Q: The target is an ABM domain-containing protein from Gammaproteobacteria: MPTLPSDSVCSLAPVFAIQPDQVEAFKRLGEAMLQRTQSEPGCLYYGFCYDGATARCREGYRDAQALLAHLDNVGDLLEQAQAIATLERFEVFGAADQLEQLREPLAALNARFFVMAEGFRR

The starting antibody Fv is: VH: QVQLVQSGAEVKKPGSSVKVSCKASGYNLHFGRIHWVRQAPGQGLEWIGVIRPVTDYTAYNQKFKGRATITADKSTSTAYMELSSLRSEDTAVYYCARIVFPLLASPNGHAVWGQGTLVTVSS VL: QIQLTQSPSSLSASVGDRVTITCSASSSVNLEYWYQQKPGKAPKAWIYKASNLASGVPSRFSGSGSGTDYTLTISSLQPEDFATYYCQQSSSDPLTFGGGTKVEIK

Computed backbone of the complex, before any changes:
């Protein structure tokens, strides 16, 4: 059987609490971010998911630099989103050497880092 | 460390064009943004435009309407700004800069500017 | 396009003076940076997000403000502080700079 590749993806797991009357406005911002993200060659998957006024994004990047490029690419839209939602949680997952590149750049977001132990990605 | 290194000074005649290069190191140009800003002698800073190489998005100051073209070569991590139909009032130092959105700014990771390229336009 | 108006355009001050520079926007912005620029050199980020000091910037510098009105203050001017200071915003395109404030020796 072929050996499965190690999971080298840098992923983000944000949690937004949307102001109750702003859910549709947030969804419009989410669609704008999705459209802009589609041109990023370093983005491997990306999509907002909703449970009422709670939003999450399933997103993965080829490496730490691709993750930083994404935040730069959509930075203005993220600023607009934070005017109508609170970023309750910002968690980052990846290999130790990748996460070391992210600690300073993401400090302002109060990011929490989880080093990948072992994993695969088909 | 992020560094931006620009091409050398140029002397041009009115009506000609100039193309200034900006090579990035310690930063993958493919995944960021580069702004172009100029400063005439004794004057303030004037934004020319920006490129986002990841998407090839560009935006320009209307003042440079049709005269400025910003491009990037991601394989060499080099951005370019070309200004055509040069006039004497285009004499300035031209800068490239990576200006981080406030969302991502930190005490050591904020804005990085190239050393500047003097372009002199004279008859 | 958002215009940033700095005041004063220049000032003369003595070492030890308190200096205040203002930046007024034509509409509400989040001021991104204050830059310090010395002759013959590129601008340096000095204050980011209106009030946060860049690494290595002395604590005598401070920034404040919101909306349309922002200030940079030097509590006790030192010889190395004589420079030109610029404010900058990018809340909307195009990115714009204030006209600059030149701080000179009296």
């Amino acid at each position: 059987m072929p050996t499965l590749p190690s999971d080298s993806v840098c992923s983000l797991a944000p949690v937004f609490a949307i102001q109750p009357d702003q859910v549709e406005a947030f969804k419009r911002l989410g669609e704008a971010m999705l459209q802009r993200t589609q041109s990023e060659p370093g983005c491997l998957y990306y999509g907002f998911c909703y449970d009422g006024a709670t939003a999450r994004c399933r997103e993965g990047y080829r490496d730490a630099q691709a993750l930083l490029a994404h935040l730069d690419n959509v930075g203005d839209l993220l600023e607009q989103a934070q005017a109508i939602a609170t970023l309750e949680r910002f968690e980052v997952f990846g290999a130790a050497d990748q996460l070391e590149q992210l600690r300073e750049p993401l400090a302002a977001l109060n990011a929490r880092f989880f080093v990948m132990a072992e994993g695969f990605r088909r | 460390q992020v560094q931006l290194v620009q091409s050398g000074a140029e002397v041009k005649k009115p009506g000609s064009s100039v193309k200034v290069s900006c090579k990035a190191s310690g930063y993958n140009l493919h995944f960021g943004r580069i702004h172009w800003v100029r400063q005439a002698p004794g004057q303030g800073l004037e934004w020319i435009g920006v490129i986002r190489p990841v998407t090839d998005y560009t935006a320009y100051n209307q003042k440079f309407k049709g005269r400025a073209t910003i491009t990037a070569d991601k394989s060499t991590s080099t951005a370019y700004m070309e200004l055509s139909s040069l006039r004497s009032e285009d004499t300035a130092v031209y800068y490239c800069a990576r200006i981080v959105f406030p969302l991502l700014a930190s005490p050591n990771g904020h804005a990085v500017w190239g050393q500047g390229t003097l372009v002199t336009v004279s008859s | 396009q958002i215009q940033l108006t700095q005041s004063p355009s220049s000032l003369s001050a003595s070492v030890g003076d308190r200096v205040t520079i203002t930046c007024s926007a034509s509409s509400s912005v989040n001021l991104e940076y204050w830059y310090q620029q010395k002759p013959g050199k590129a601008p340096k980020a000095w204050i980011y997000k209106a009030s946060n000091l860049a690494s290595g910037v002395p604590s005598r510098f401070s920034g404040s403000g919101s909306g349309t009105d922002y200030t940079l203050t030097i509590s006790s001017l030192q010889p190395e502080d004589f420079a030109t200071y610029y404010c900058q915003q990018s809340s909307s395109d195009p990115l714009t700079f204030g006209g600059g404030t030149k701080v000179e020796i009296k």

A: Every structure and binding outcome here is predicted by computation rather than measured.

Q: Numbering each chain sequentially, heavy (HC) and light (LC), what does HC p.Gly32Arg + LC p.Lys49Leu do?

A: Predicted binding is essentially unchanged, so the starting design remains the current lead. HC Gly32 only grazes target Asp72, whereas arginine hydrogen-bonds to target Gln65 and rests against Leu68. LC position 49 loses its faint touch on target Ala108. Hydrogen bonds to target Asp72 and Glu104 appear elsewhere, yet the added contacts bring no net benefit.

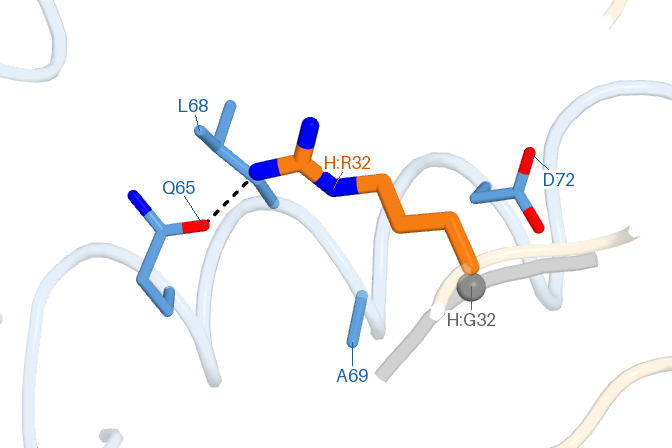
HC p.Gly32Arg, with the old residue gray, the new one orange, and target Gln65, Leu68, Ala69 and Asp72 blue. These views use one predicted model apiece and draw its polar contacts as dashes; the text goes by what most predictions agree on, which may be fewer bonds.

Q: What about HC p.Phe31Pro?

A: It is predicted to be harmless, though no better, and is not kept. In CDR-H1, phenylalanine lies against target Gln65, Ala66 and Ala69. Proline gives up only Ala66, suggesting that the aromatic ring is dispensable.

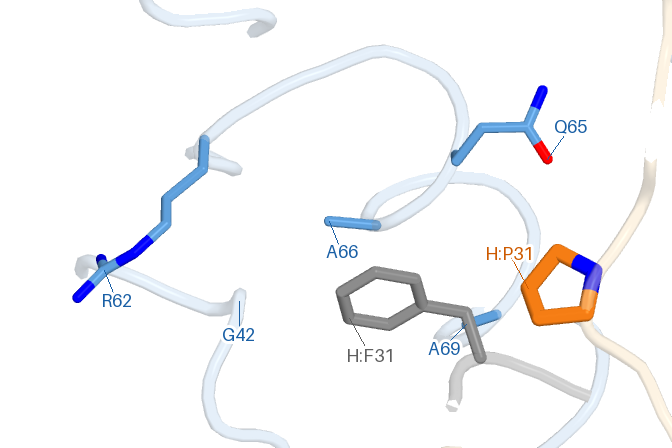
HC p.Phe31Pro beside target Gln65, Ala66 and Ala69.

Q: And HC p.Asn28Ser?

A: The modelled interaction stays about the same, and the current lead stands. Neither side chain at this CDR-H1 position holds a steady contact with the target, although HC Pro102 now meets target Glu79.

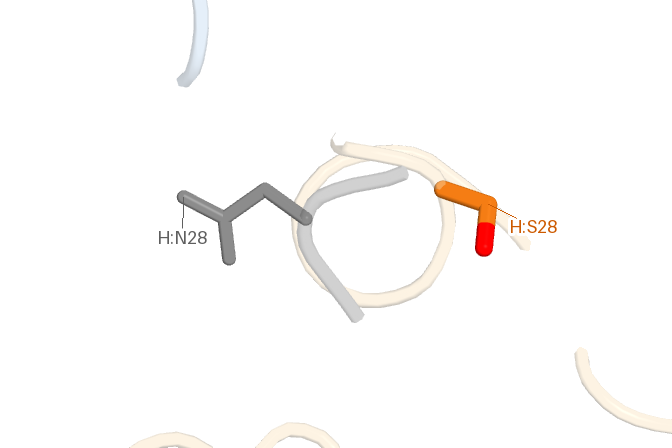
HC p.Asn28Ser, with the old binder laid onto the new pose.

Q: How does HC p.Val54Asn fare?

A: It underperforms in silico. The CDR-H2 valine sits against target Glu40 and Asn73, while the mutant cannot be placed confidently. Although those neighbors are polar, the site may prefer a compact nonpolar group, which sheds water more easily than an amide.

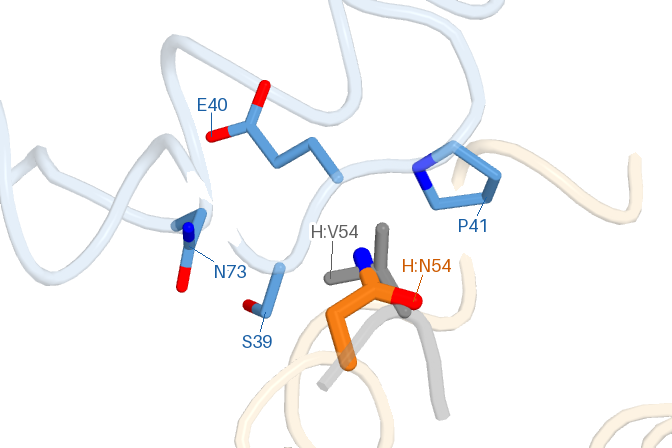
HC p.Val54Asn near target Ser39, Glu40, Pro41 and Asn73.

Q: What happens with HC p.Arg52Lys + HC p.Thr55Ala?

A: Predicted binding is reduced. In the current lead, HC Arg52 lies near the like-charged target Arg36, and HC Thr55 touches target Ser39. Lysine keeps that positive charge while alanine offers less surface, but the mutant has no reliable pose, and neither edit can be blamed alone.

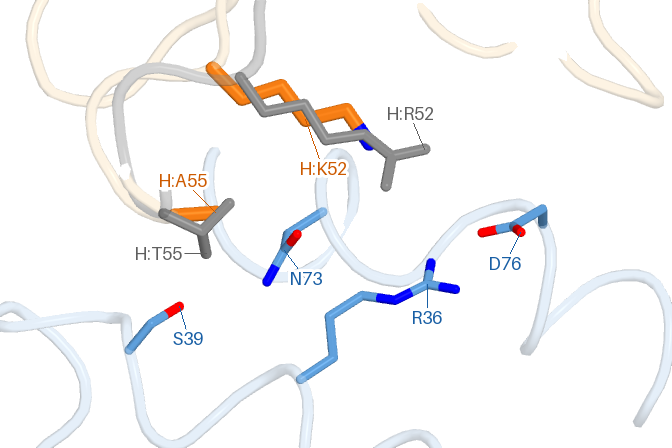
HC p.Arg52Lys + HC p.Thr55Ala near target Arg36, Ser39, Asn73 and Asp76.

Q: And HC p.His30Ile + HC p.Leu103His?

A: The pair is predicted to be harmful. HC His30 contacts target Pro41, and HC Leu103, in CDR-H3, nestles against target Leu78 and Leu109. The mutant's placement is uncertain. Polar histidine may suit those leucines poorly, but its effect is not isolated.

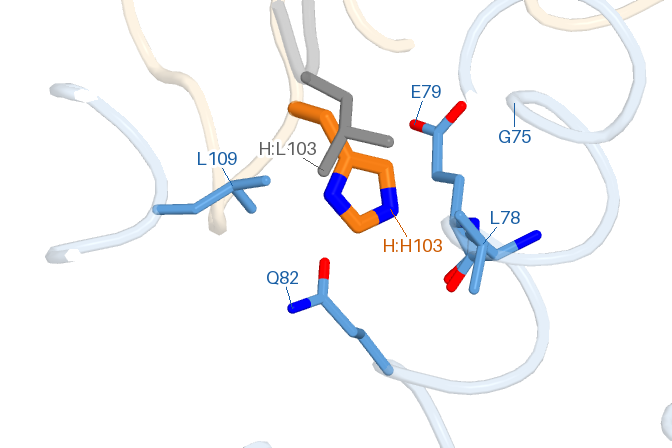
HC p.Leu103His, laid onto the earlier pose, near target Leu78, Glu79 and Leu109.

Q: What comes of HC p.Leu104His + HC p.Ala105Ser?

A: The modelled interaction gets weaker. Beforehand, HC Leu104 leans on target Leu71 and HC Ala105 brushes target Ala108; afterward, no dependable arrangement emerges. Both edits add polarity opposite nonpolar residues, a plausible shared cost.

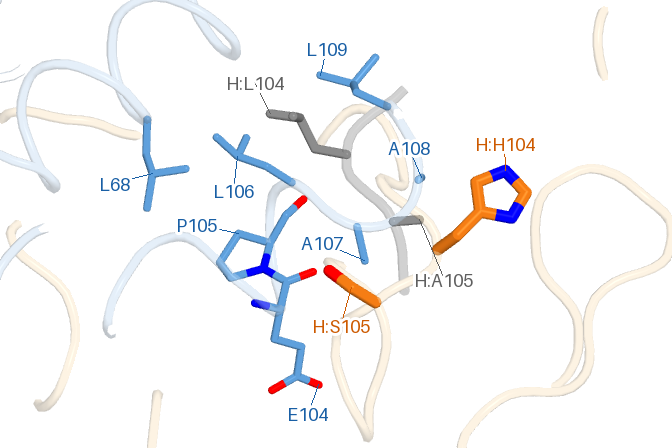
HC p.Leu104His + HC p.Ala105Ser, laid onto the earlier pose, near target Leu68, Ala108 and Leu109.

Q: How about HC p.Arg33Lys?

A: This mutant underperforms in silico. The CDR-H1 arginine lies against target Asp72 and forms a salt bridge with it, whereas lysine leaves the pose in doubt. Positive charge alone seems insufficient, perhaps because arginine's flat guanidinium group offers more reach and hydrogen-bonding options.

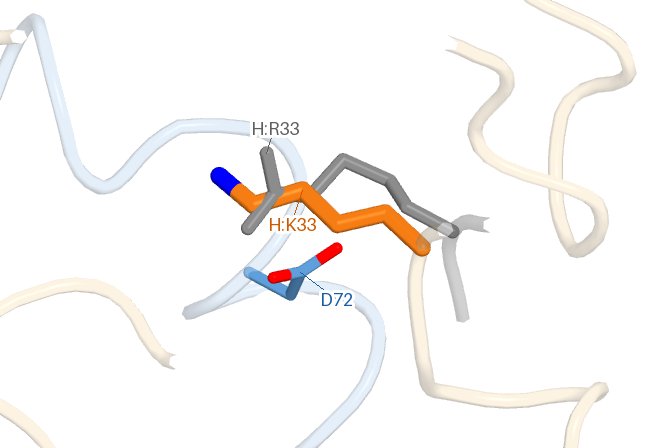
HC p.Arg33Lys beside target Asp72.

Q: What does HC p.His30Tyr + HC p.Phe31Val do?

A: Predicted binding is improved, and both edits enter the current lead. Tyrosine keeps the contact with target Pro41 and adds Ala69. Valine retains target Gln65 but trades Ala66 and Ala69 for Leu68. A larger ring beside a smaller nonpolar group may fit this helix better, though the credit belongs to the pair.

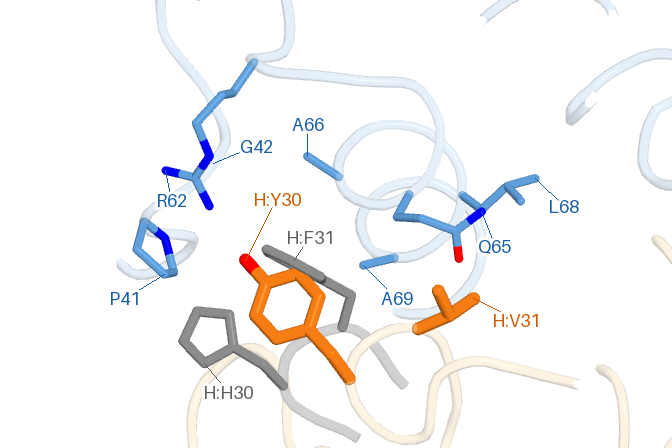
HC p.His30Tyr + HC p.Phe31Val near target Pro41, Gln65, Leu68 and Ala69.

Q: From there, what about HC p.Leu103Thr?

A: The modelled interaction gets much weaker. In the current lead, leucine contacts target Leu78, Glu79 and Leu109, and its backbone hydrogen-bonds to Glu79. Threonine yields no trustworthy pose, and is probably too short and polar to cover this patch.

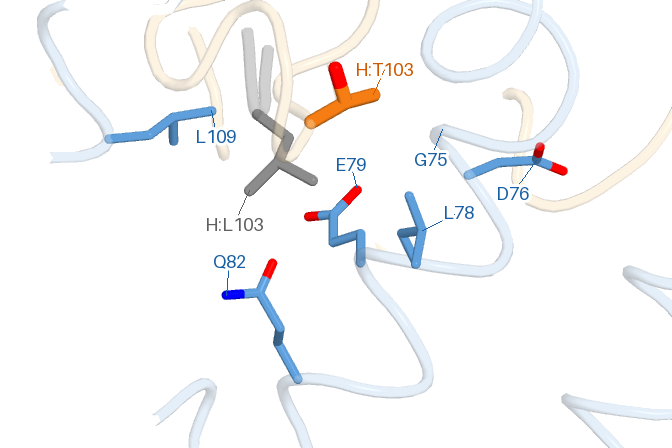
HC p.Leu103Thr near target Leu78, Glu79 and Leu109.

Q: And HC p.Arg33Ser?

A: The edit is predicted to be harmful. Serine keeps the backbone hydrogen bond to target Asp72 and adds one through its hydroxyl, but arginine's packing and salt bridge disappear. HC Leu103 also stops resting on target Glu79. A neutral hydrogen bond apparently cannot make up for these losses.

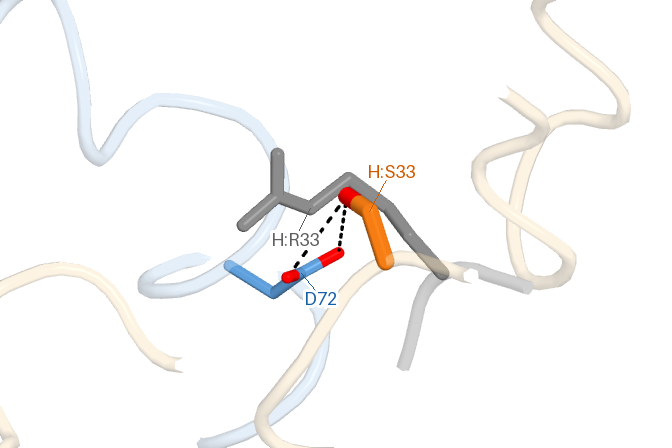
HC p.Arg33Ser beside target Asp72.

Q: How does HC p.Leu104Pro fare?

A: Predicted binding is sharply reduced. Leucine spans target Leu71 and Leu109, while the proline mutant cannot be positioned with confidence. Proline has less reach and restricts the backbone, so it may both remove packing and distort CDR-H3.

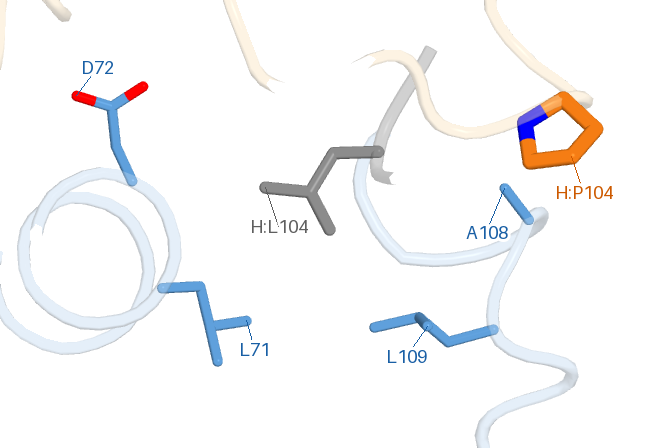
HC p.Leu104Pro, laid onto the earlier pose, near target Leu71, Asp72, Ala108 and Leu109.

Q: What happens with HC p.Val31Glu?

A: It underperforms in silico. Valine sits against target Gln65 and Leu68; with glutamate, the binding geometry is unresolved. Since phenylalanine, proline and valine are all accommodated, the likely problem is putting a charge against the target's leucine.

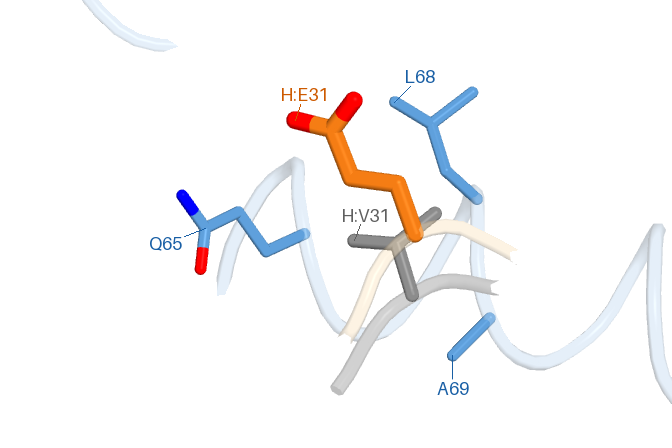
HC p.Val31Glu near target Gln65, Leu68 and Ala69.

Q: And LC p.Glu32Tyr?

A: This edit is predicted to be helpful and joins the current lead. Neither residue at this CDR-L1 position steadily touches the target, though HC Arg33 gains a hydrogen bond to the backbone of target Asp72. Direct contacts do not explain the gain. Removing a negative charge might ease the approach to an acidic surface.

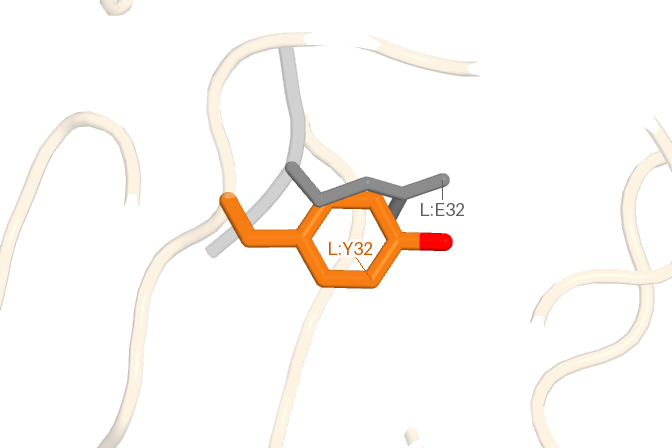
LC p.Glu32Tyr, with no target residue close enough to be drawn.

Q: What about its neighbor, LC p.Leu31Ser?

A: The modelled interaction gets weaker. Leucine has no lasting target contact, while serine hydrogen-bonds to target Glu79. Elsewhere, HC Leu104 gains contact with target Asp72 and HC Val54 loses target Asn73. These shifts give no clear explanation; leucine may help support the binding loops.

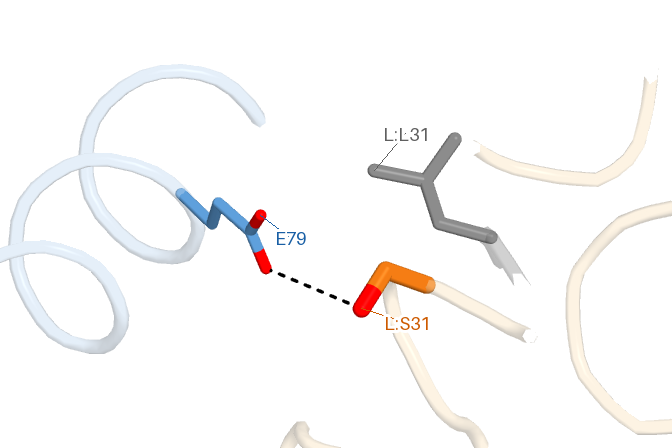
LC p.Leu31Ser beside target Glu79.

Q: What does HC p.Leu103Phe do?

A: It outperforms the current lead by a wide margin in silico and replaces it. Where leucine contacts target Leu78 and Leu109, phenylalanine also covers Gly75 and Glu79, with a backbone hydrogen bond to Glu79. Its broad ring plausibly fills the space that glycine leaves on the helix. HC Arg33 adds a salt bridge to target Asp76 and a hydrogen bond to the Asn73 backbone, and HC Arg52 settles against target Arg36, although HC Leu104 loses target Leu71.

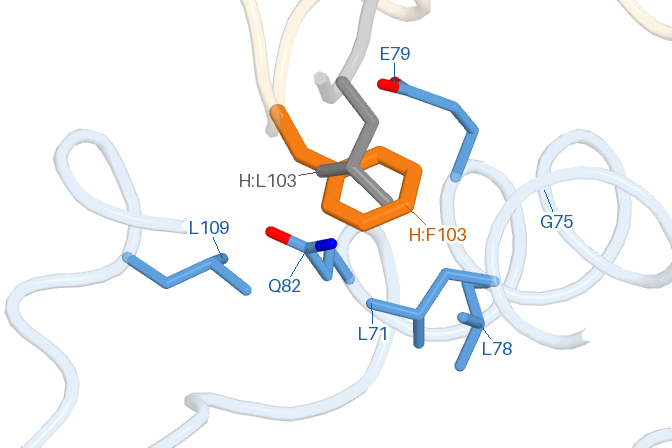
HC p.Leu103Phe near target Gly75, Leu78, Glu79 and Leu109.

Q: And HC p.Arg33Asn + LC p.Ser91Gln?

A: Predicted binding is reduced. Asparagine still touches target Asp72 and bonds to its backbone, but loses the salt bridges to Asp72 and Asp76 and the bond to Asn73. LC position 91 only skims target Gln80 either way. HC Tyr30 takes over target Gln65 and Leu68 from HC Val31, and HC Arg52 loses its hydrogen bond to target Asn73. Losing arginine is the likelier cause, given the other mutants there, but the LC edit is not tested alone.

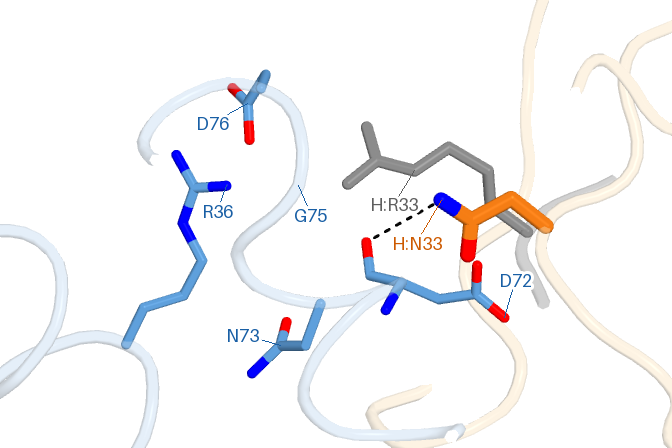
HC p.Arg33Asn near target Arg36, Asp72, Asn73 and Asp76.

Q: Which design comes out best overall?

A: The one carrying HC p.His30Tyr + HC p.Phe31Val + HC p.Leu103Phe + LC p.Glu32Tyr, whose predicted binding is greatly improved over the start, with a confidently modelled interface.

Its sequence is: VH: QVQLVQSGAEVKKPGSSVKVSCKASGYNLYVGRIHWVRQAPGQGLEWIGVIRPVTDYTAYNQKFKGRATITADKSTSTAYMELSSLRSEDTAVYYCARIVFPFLASPNGHAVWGQGTLVTVSS VL: QIQLTQSPSSLSASVGDRVTITCSASSSVNLYYWYQQKPGKAPKAWIYKASNLASGVPSRFSGSGSGTDYTLTISSLQPEDFATYYCQQSSSDPLTFGGGTKVEIK

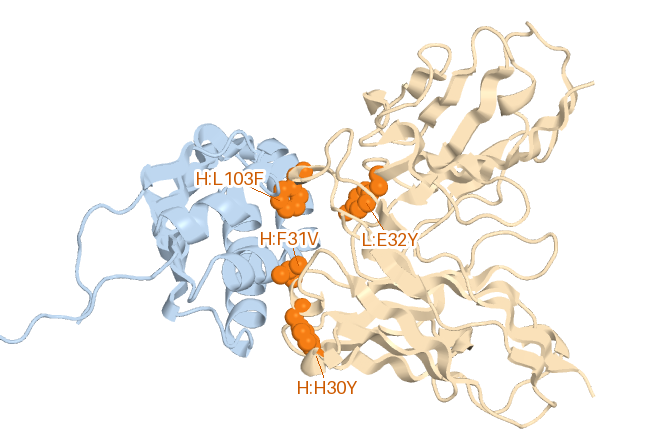
The final complex, with the target pale blue, the binder pale orange and side chains that differ from the start as orange spheres.

Q: So what does this target want from a binder?

A: The predictions favor a heavy-chain interface that pairs a charged anchor with nonpolar packing. Arginine at HC 33 engages target Asp72 and Asp76, and neither lysine nor serine matches it. In CDR-H3, they favor a large hydrophobic residue at HC 103, best of all phenylalanine among those tried, over target Gly75, Leu78, Glu79 and Leu109, with HC Leu104 against target Leu109. HC Phe101 and Pro102 also line the interface, though neither is varied.

Around that core, they favor HC Val31 against target Gln65 and Leu68, introduced together with HC Tyr30, and HC Val54 against target Ala69 and Asn73, with HC Arg52 and Thr55 retained. LC Leu31 and Tyr32 are preferred even without steady target contacts.

They disfavor a small polar residue at HC 103, proline at HC 104, glutamate at HC 31 or LC 32, and asparagine at HC 54. An added hydrogen bond alone does not ensure stronger predicted binding.